The target is a DUF7668 domain-containing protein from Pseudomonas.

Target sequence: MESHKILDMICKVVSLLSSEEYDELEKLTSGTRLSSQELKQAILEYGEKICPLPPEALREVIIINICGSNHKSWSVTCPLWTDSKERSDLTIEMTIKENYPEDITVEIDNIHAL

Starting antibody Fv, with each chain numbered sequentially: VH: QVQLQESGPGLVKPSETLSLTCTVSGGSSSISGRNWGWIRQPPGKGLEWIGSIINGESTYYNPSLKSRVTISVDTSKNQFSLKMNSMTAADTAVYYCARLRGLYDARRRRLLHRKIPYWGQGTLVTVSS VL: QSALTQPPSVSGAPGQRVAISCTGSSANIGGGYGVHWYQQLPRTAPKLLIYGNSKRPSGVPDRFSGSQSGTSASLVITGLQPEDEADYFCQSSEGSGRVLVFGTGTKVTVL

Predicted structure:
Amino acid sequence: MESHKILDMICKVVSLLSSEEYDELEKLTSGTRLSSQELKQAILEYGEKICPLPPEALREVIIINICGSNHKSWSVTCPLWTDSKERSDLTIEMTIKENYPEDITVEIDNIHAL
Amino acid sequence: QVQLQESGPGLVKPSETLSLTCTVSGGSSSISGRNWGWIRQPPGKGLEWIGSIINGESTYYNPSLKSRVTISVDTSKNQFSLKMNSMTAADTAVYYCARLRGLYDARRRRLLHRKIPYWGQGTLVTVSS
Amino acid sequence: QSALTQPPSVSGAPGQRVAISCTGSSANIGGGYGVHWYQQLPRTAPKLLIYGNSKRPSGVPDRFSGSQSGTSASLVITGLQPEDEADYFCQSSEGSGRVLVFGTGTKVTVL
Repeated sequence: MESHKILDMICKVVSLLSSEEYDELEKLTSGTRLSSQELKQAILEYGEKICPLPPEALREVIIINICGSNHKSWSVTCPLWTDSKERSDLTIEMTIKENYPEDITVEIDNIHAL
Repeated sequence: QVQLQESGPGLVKPSETLSLTCTVSGGSSSISGRNWGWIRQPPGKGLEWIGSIINGESTYYNPSLKSRVTISVDTSKNQFSLKMNSMTAADTAVYYCARLRGLYDARRRRLLHRKIPYWGQGTLVTVSS
Repeated sequence: QSALTQPPSVSGAPGQRVAISCTGSSANIGGGYGVHWYQQLPRTAPKLLIYGNSKRPSGVPDRFSGSQSGTSASLVITGLQPEDEADYFCQSSEGSGRVLVFGTGTKVTVL
């Protein structure tokens, strides 16, 4: 149940990246940690267009429960695919939190190459 | 997959302007959202970066060539071009177009490196009177 | 504009190890900009061999390895094969990452 909600959020973030909807991504993340404009700059410098996660990509997502928090939270490491259907060497890092039932929030922590 | 093809004259007279075009095809190859460059190699010598165009918009040039080089795009033809004025015999070289990729550290707002994963086959340009 | 310095040539017998140095400055390699390596076979375009100091693209054998320390980098070829005979160029960046600089090139000869 919880992993389904986490995966839905991950796919939503990547979908917004692939459609280049950075204003919507900023609203979704509230601009905390890494802003959507900082993320946009990194993707532009990389020089590829990001595509939605293919089904096989979900097996490569790393989700780690963060212990010791008052709210349920998870650290997520998600590799990105390009529109040539290749796995890129870019990885996006996120923190997903469940503050209340049905209140799932996300922050972008970083983007880097492995 | 991605293919880059240089086209233009093989012979240019001294003091005239070189104009080369790179046609990009295959795969996911649109000019927009991607980074492109020109590199040259005099016969029997090393590689020299000429310039880059980032996201089809921002240009950066080798400081030693900057005064006589222009890189531009034509998105309707999926091409980018090099124009180099005032050619001399020292400009005789194989000219390569290339696709670039950069690693940008978003937290530090710093470009860490730029690599060249795809190269055209090269075209020899001779400058001769 | 600076160039990165490489030895003009190195040689080895099949199966041996060769190393190619790439010496830069604080403006490029020493400034934290990554080092890439290209293999150029005769009359062909260069091909990316190593990127980000030590990473291999898909299809590059693990007998090719790269490293970086201080203002210098190194490409090592172990188990030298006849098809490794080529020119090798290092490349880094300077000018806030916007200016690309190449090494002077090294011819590898397989004896």

All structures and binding outcomes described here are computed, and none has been measured.

The first round makes the heavy-chain mutation R107A, which probably gives a much worse binder. In the starting design this CDR-H3 arginine hydrogen-bonds to the backbone of target D109 and rests against N110, although it also lies near the like charge of target R33. The variant has no reliably modelled complex, so it is unclear whether the cost comes from these contacts or from a change in the loop.

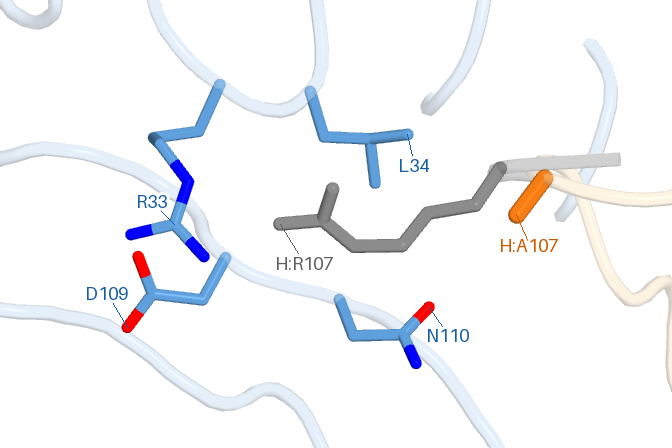
Heavy-chain R107A near target R33, L34, D109 and N110, with the old side chain gray, the new one orange and the target's residues blue. In every panel, a dashed line is a polar contact in that particular model; the description keeps to bonds found in a majority of the models.

Taken on its own, heavy-chain R101A appears to disfavor binding strongly in the prediction. This CDR-H3 arginine lies against target Y46 and E48 and forms a salt bridge with the latter. Alanine has neither the reach nor the charge to do so, which may be why no dependable pose emerges.

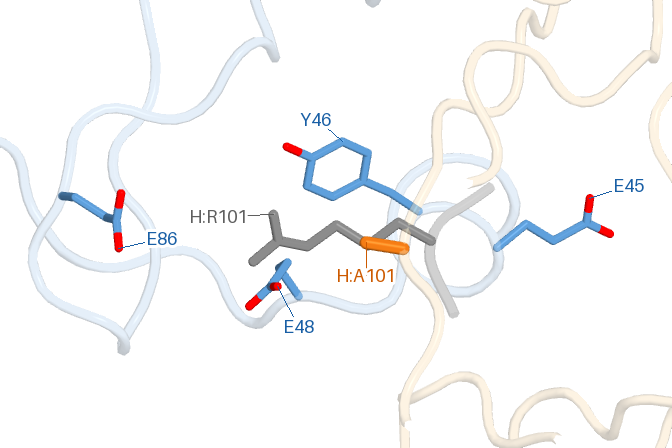
Heavy-chain R101A with target E45, Y46, E48 and E86.

Round three combines heavy-chain Y104F, A106I and L111Y, and is predicted to reduce affinity sharply. All three CDR-H3 positions face a target helix: Y104 covers target Q41, A42 and E45, A106 meets E38 and the nearby L34, and L111 touches E45. The larger side chains at 106 and 111 could crowd this surface, but the complex becomes uncertain and no single mutation can be blamed.

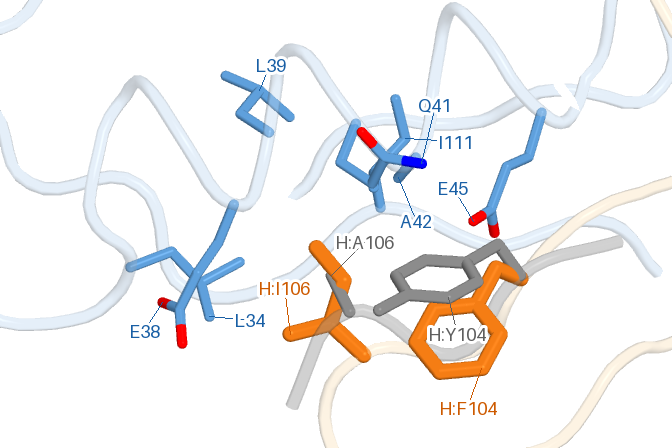
Heavy-chain A106I and Y104F with target L34, E38, Q41, A42 and E45.

Bearing heavy-chain S28N, L100D and L103F, the binder is expected to bind far less strongly. S28, in CDR-H1, had hydrogen-bonded to the backbone of target D83 and contacted D83 and S84. In CDR-H3, L100 had only grazed target Y46, while L103 lay against A113. The added bulk or the new charge might be responsible, but there is no trustworthy pose to distinguish them.

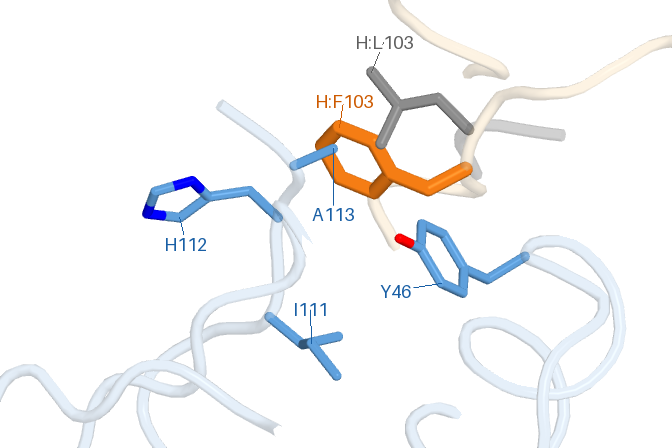
Heavy-chain L103F with target Y46, I111, H112 and A113.

Heavy-chain R109Q, in round five, probably makes a much poorer binder. The CDR-H3 arginine forms a salt bridge with target E38 on the helix. Glutamine is polar but shorter and uncharged, and the loss of a well-defined pose suggests that polarity alone cannot replace the charge pair.

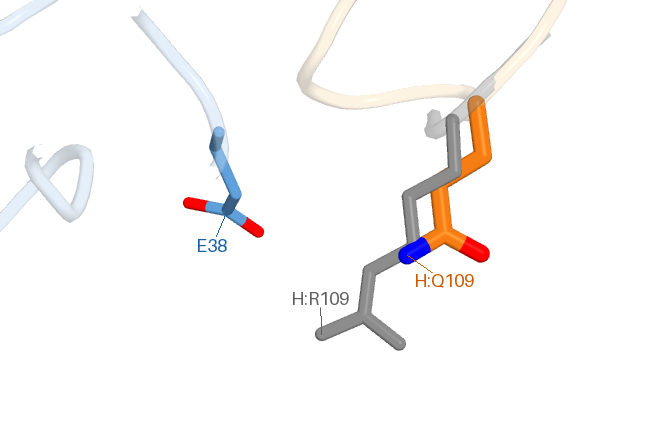
Heavy-chain R109Q with target E38.

Together, heavy-chain G102L and R107L and light-chain R98Y appear heavily unfavorable to modelled binding. G102, in CDR-H3, makes backbone-to-backbone hydrogen bonds with target E45 and Y46, a close approach that probably leaves little room for leucine. The round also removes the arginine beside target D109 and N110, and the CDR-L3 salt bridge from light-chain R98 to target E45. The binder is no longer placed reliably, and the three effects cannot be separated.

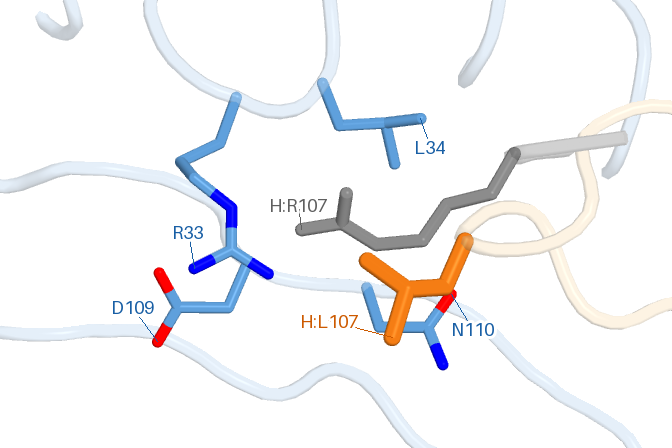
Heavy-chain R107L with target R33, L34, D109 and N110.

For heavy-chain R34G, N55D and G102R, the prediction is a large drop in affinity. R34, in CDR-H1, touches target G47 and forms salt bridges with E48 and D83, despite the nearby positive charge of K49. N55, in CDR-H2, rests on target L44. The mutations remove those bridges, bring a negative charge toward an acidic surface and again enlarge position 102, any of which could account for the uncertain pose.

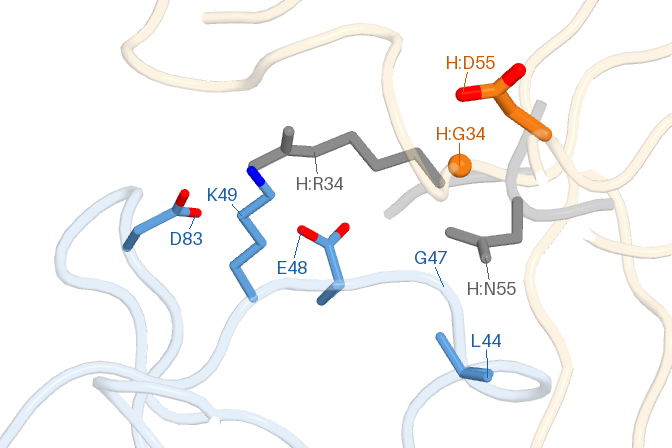
Heavy-chain R34G and N55D, with the variant laid onto the earlier design's pose, near target L44, G47, E48, K49 and D83.

With heavy-chain G102I alone, the binder is predicted to hold the target far more weakly. No convincing pose is found, as was the case when leucine or arginine occupied this position alongside other mutations. Glycine lacks a side chain and can adopt backbone angles that other residues resist, and either property could let the loop reach the target backbone at E45 and Y46.

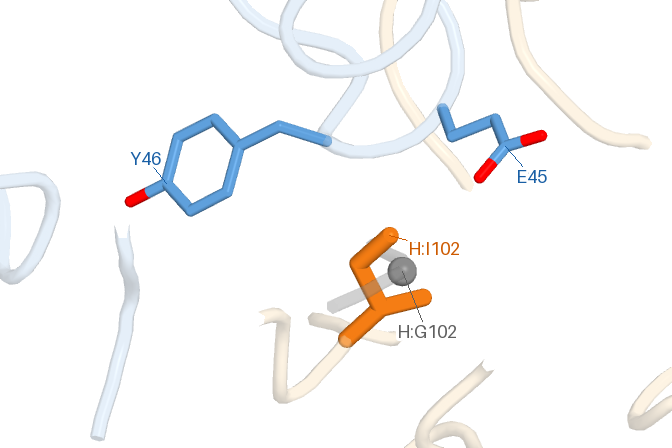
Heavy-chain G102I with target E45 and Y46.

Round nine tries heavy-chain R101Y, probably a far worse binder. Tyrosine is large enough that it might pack against target Y46, but it cannot form the salt bridge to E48. Since neither alanine nor tyrosine yields a settled complex, the position appears to need the charge or flexible reach of arginine more than simple bulk.

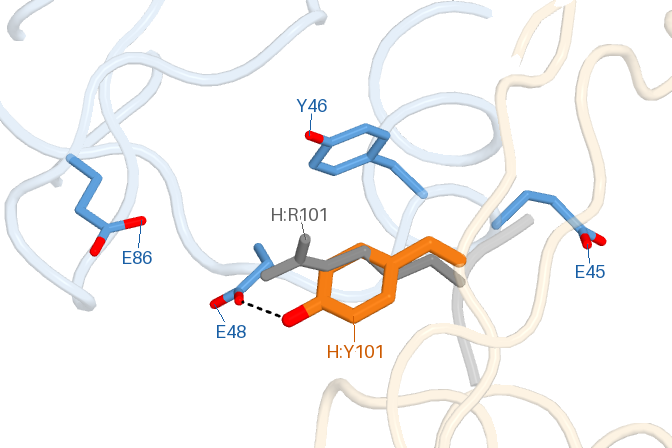
Heavy-chain R101Y with target E45, Y46, E48 and E86.

By itself, heavy-chain R34S appears to work strongly against predicted binding. Serine is too short to span target E48 and D83, has no charge to offer them, and leaves the pose undetermined. In keeping with the earlier glycine variant, the two salt bridges seem to outweigh any repulsion from target K49. The starting sequence is still the working design.

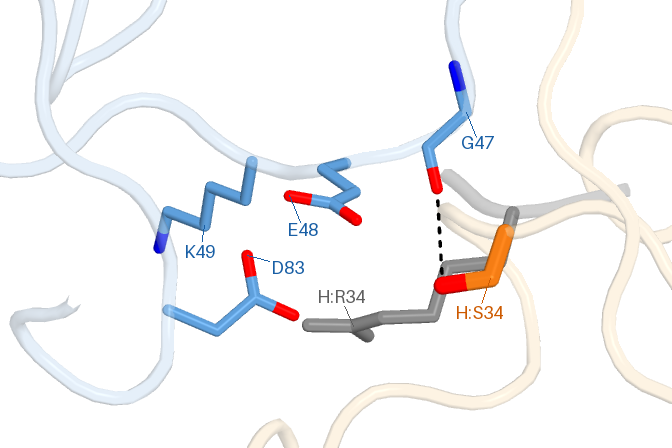
Heavy-chain R34S with target G47, E48, K49 and D83.

Heavy-chain L103D, in round eleven, is predicted to enhance affinity. Leucine only packed against target A113, whereas aspartate keeps that contact and adds a hydrogen bond to the A113 backbone. Its neighbors engage the same strand, with heavy-chain D105 and the backbone of A106 both gaining hydrogen bonds to target N110. In exchange, heavy-chain R34 loses contact with target G47, A106 with L34, and G102 gives up its bond to Y46.

A short polar side chain plausibly suits the exposed backbone of this strand better than a hydrophobic one. The variant becomes the working design.

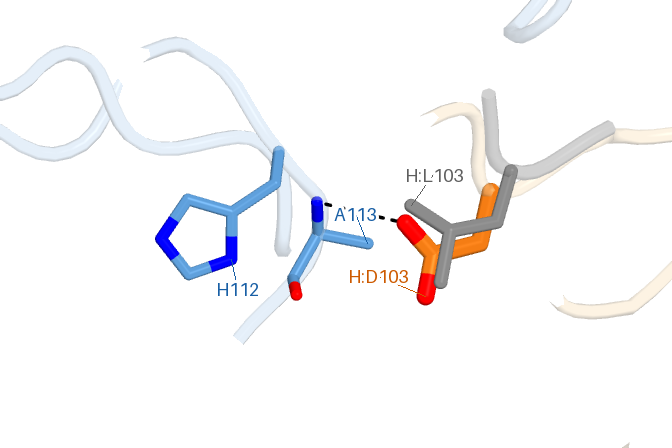
Heavy-chain L103D with target H112 and A113.

Carrying heavy-chain D103E and D105F and light-chain K55S, the binder is expected to bind much less strongly than the working design. Glutamate lengthens the side chain that bonded to target A113. Phenylalanine cannot make the hydrogen bond to target N110 formed by D105, which also lay against H112, and serine shortens the CDR-L2 residue that touched target L114. All three disturb the hold on the target's C-terminal end, though without a reliable pose their shares are unknown, and none is kept.

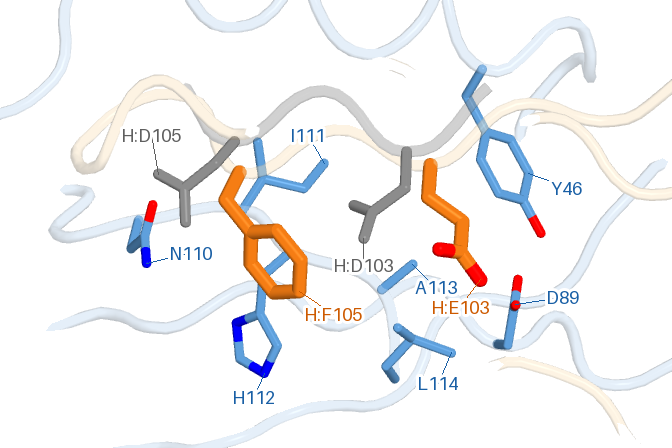
Heavy-chain D103E and D105F with target N110, H112, A113 and L114.

Round thirteen introduces heavy-chain R99H, Y104F and P117V, all in CDR-H3, and probably gives a better binder. H99 replaces a salt bridge to target E48 with a hydrogen bond. F104 covers target Q41, A42 and E45 just as tyrosine did, so the hydroxyl seems dispensable and Y104F is unlikely to explain round three alone. Position 117 has no steady contact with the target before or after.

Elsewhere, heavy-chain A106 gains packing against target L34 and I111, R109 bonds to the backbone of target R33, and R107 is no longer close to that residue's charge. The hydrogen bond from heavy-chain S28 to target D83 and the salt bridge from light-chain R98 to target E45 are lost. The loop may simply sit better, but no one mutation can take the credit, and all three enter the working design.

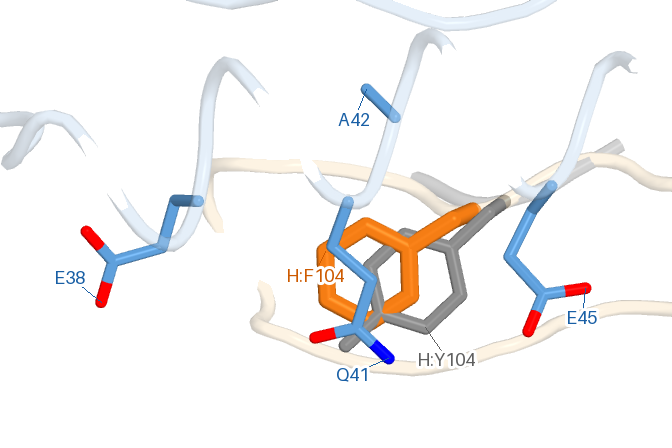
Heavy-chain Y104F with target E38, Q41, A42 and E45.

Taken together, heavy-chain R107A and R114Y and light-chain G34Y appear to favor binding in the model. A107 retains the packing and backbone hydrogen bond that arginine made with target N110 in the working design. Y114, in CDR-H3, trades a salt bridge to target E45 for a hydrogen bond, while light-chain R98 regains its bridge to E45 and heavy-chain N35 loses a bond to the backbone of target L44. Light-chain Y34, in CDR-L1, makes no steady target contact, as was true of glycine.

The contrast with round one suggests that R107A depends on its setting: the position now bonds through its backbone, which alanine can also supply. The contacts do not show which mutation brings the gain, and all three are carried forward.

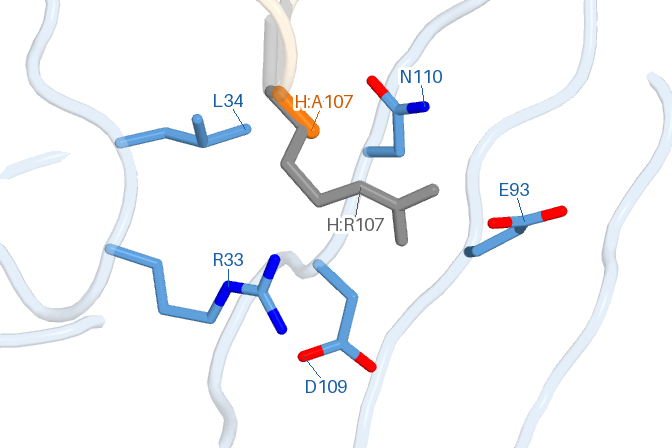
Heavy-chain R107A with target R33, L34, D109 and N110.

For heavy-chain E57T, D103A and D105G, the computed outcome is a steep fall in affinity. Position 57, in CDR-H2, has no steady target contact with either side chain. A103 loses the hydrogen bond to target A113 and only brushes it, while G105 bonds to target N110 through its backbone and no longer packs against H112. Heavy-chain F104 shifts from target Q41 and E45 toward Y46 and L90, and G102 switches its backbone partner from target E45 to Y46. The two aspartates therefore seem to help hold the loop in register, although this round does not test them separately.

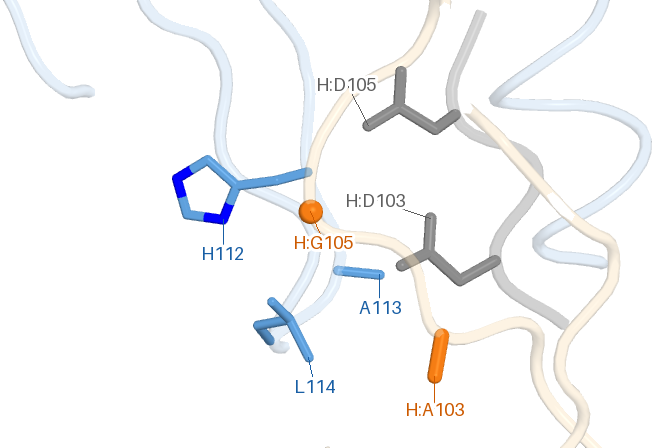
Heavy-chain D105G and D103A, with the old binder laid onto the new pose, near target H112, A113 and L114.

The best design is that of round fourteen, carrying heavy-chain R99H, L103D, Y104F, R107A, R114Y and P117V and light-chain G34Y. It has a confidently modelled interface and is predicted to bind far better than the starting antibody.

Final sequence: VH: QVQLQESGPGLVKPSETLSLTCTVSGGSSSISGRNWGWIRQPPGKGLEWIGSIINGESTYYNPSLKSRVTISVDTSKNQFSLKMNSMTAADTAVYYCAHLRGDFDAARRRLLHYKIVYWGQGTLVTVSS VL: QSALTQPPSVSGAPGQRVAISCTGSSANIGGGYYVHWYQQLPRTAPKLLIYGNSKRPSGVPDRFSGSQSGTSASLVITGLQPEDEADYFCQSSEGSGRVLVFGTGTKVTVL

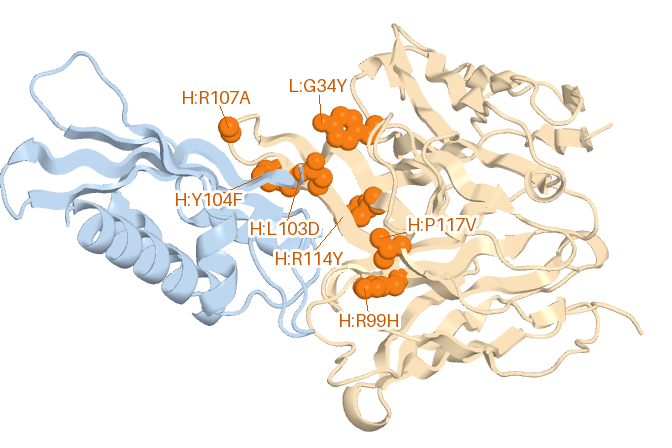
The whole final complex, with the target pale blue, the binder pale orange and the side chains that differ from the start as orange spheres.

Against this target, the predictions favor arginines at heavy-chain 34, 101 and 109, paired with the acidic target residues E48, D83 and E38. Along the target helix they favor glycine at heavy-chain 102 and an aromatic ring at 104. Along the target strand from N110 to A113, they favor short hydrogen-bonding side chains, namely aspartates at heavy-chain 103 and 105, followed by a small residue at 106 that lies close to the target backbone. Salt bridges from heavy-chain K115 to target D89 and from light-chain R98 to target E45, and the contact of light-chain K55 with target L114, complete the modelled hold.

Not every positive charge appears necessary, since heavy-chain 99 and 114 accept hydrogen-bonding rings and 107 accepts alanine in the improved setting. The predictions argue against replacing the three anchoring arginines, adding bulk at heavy-chain 102, or removing the pair of aspartates that meets the strand.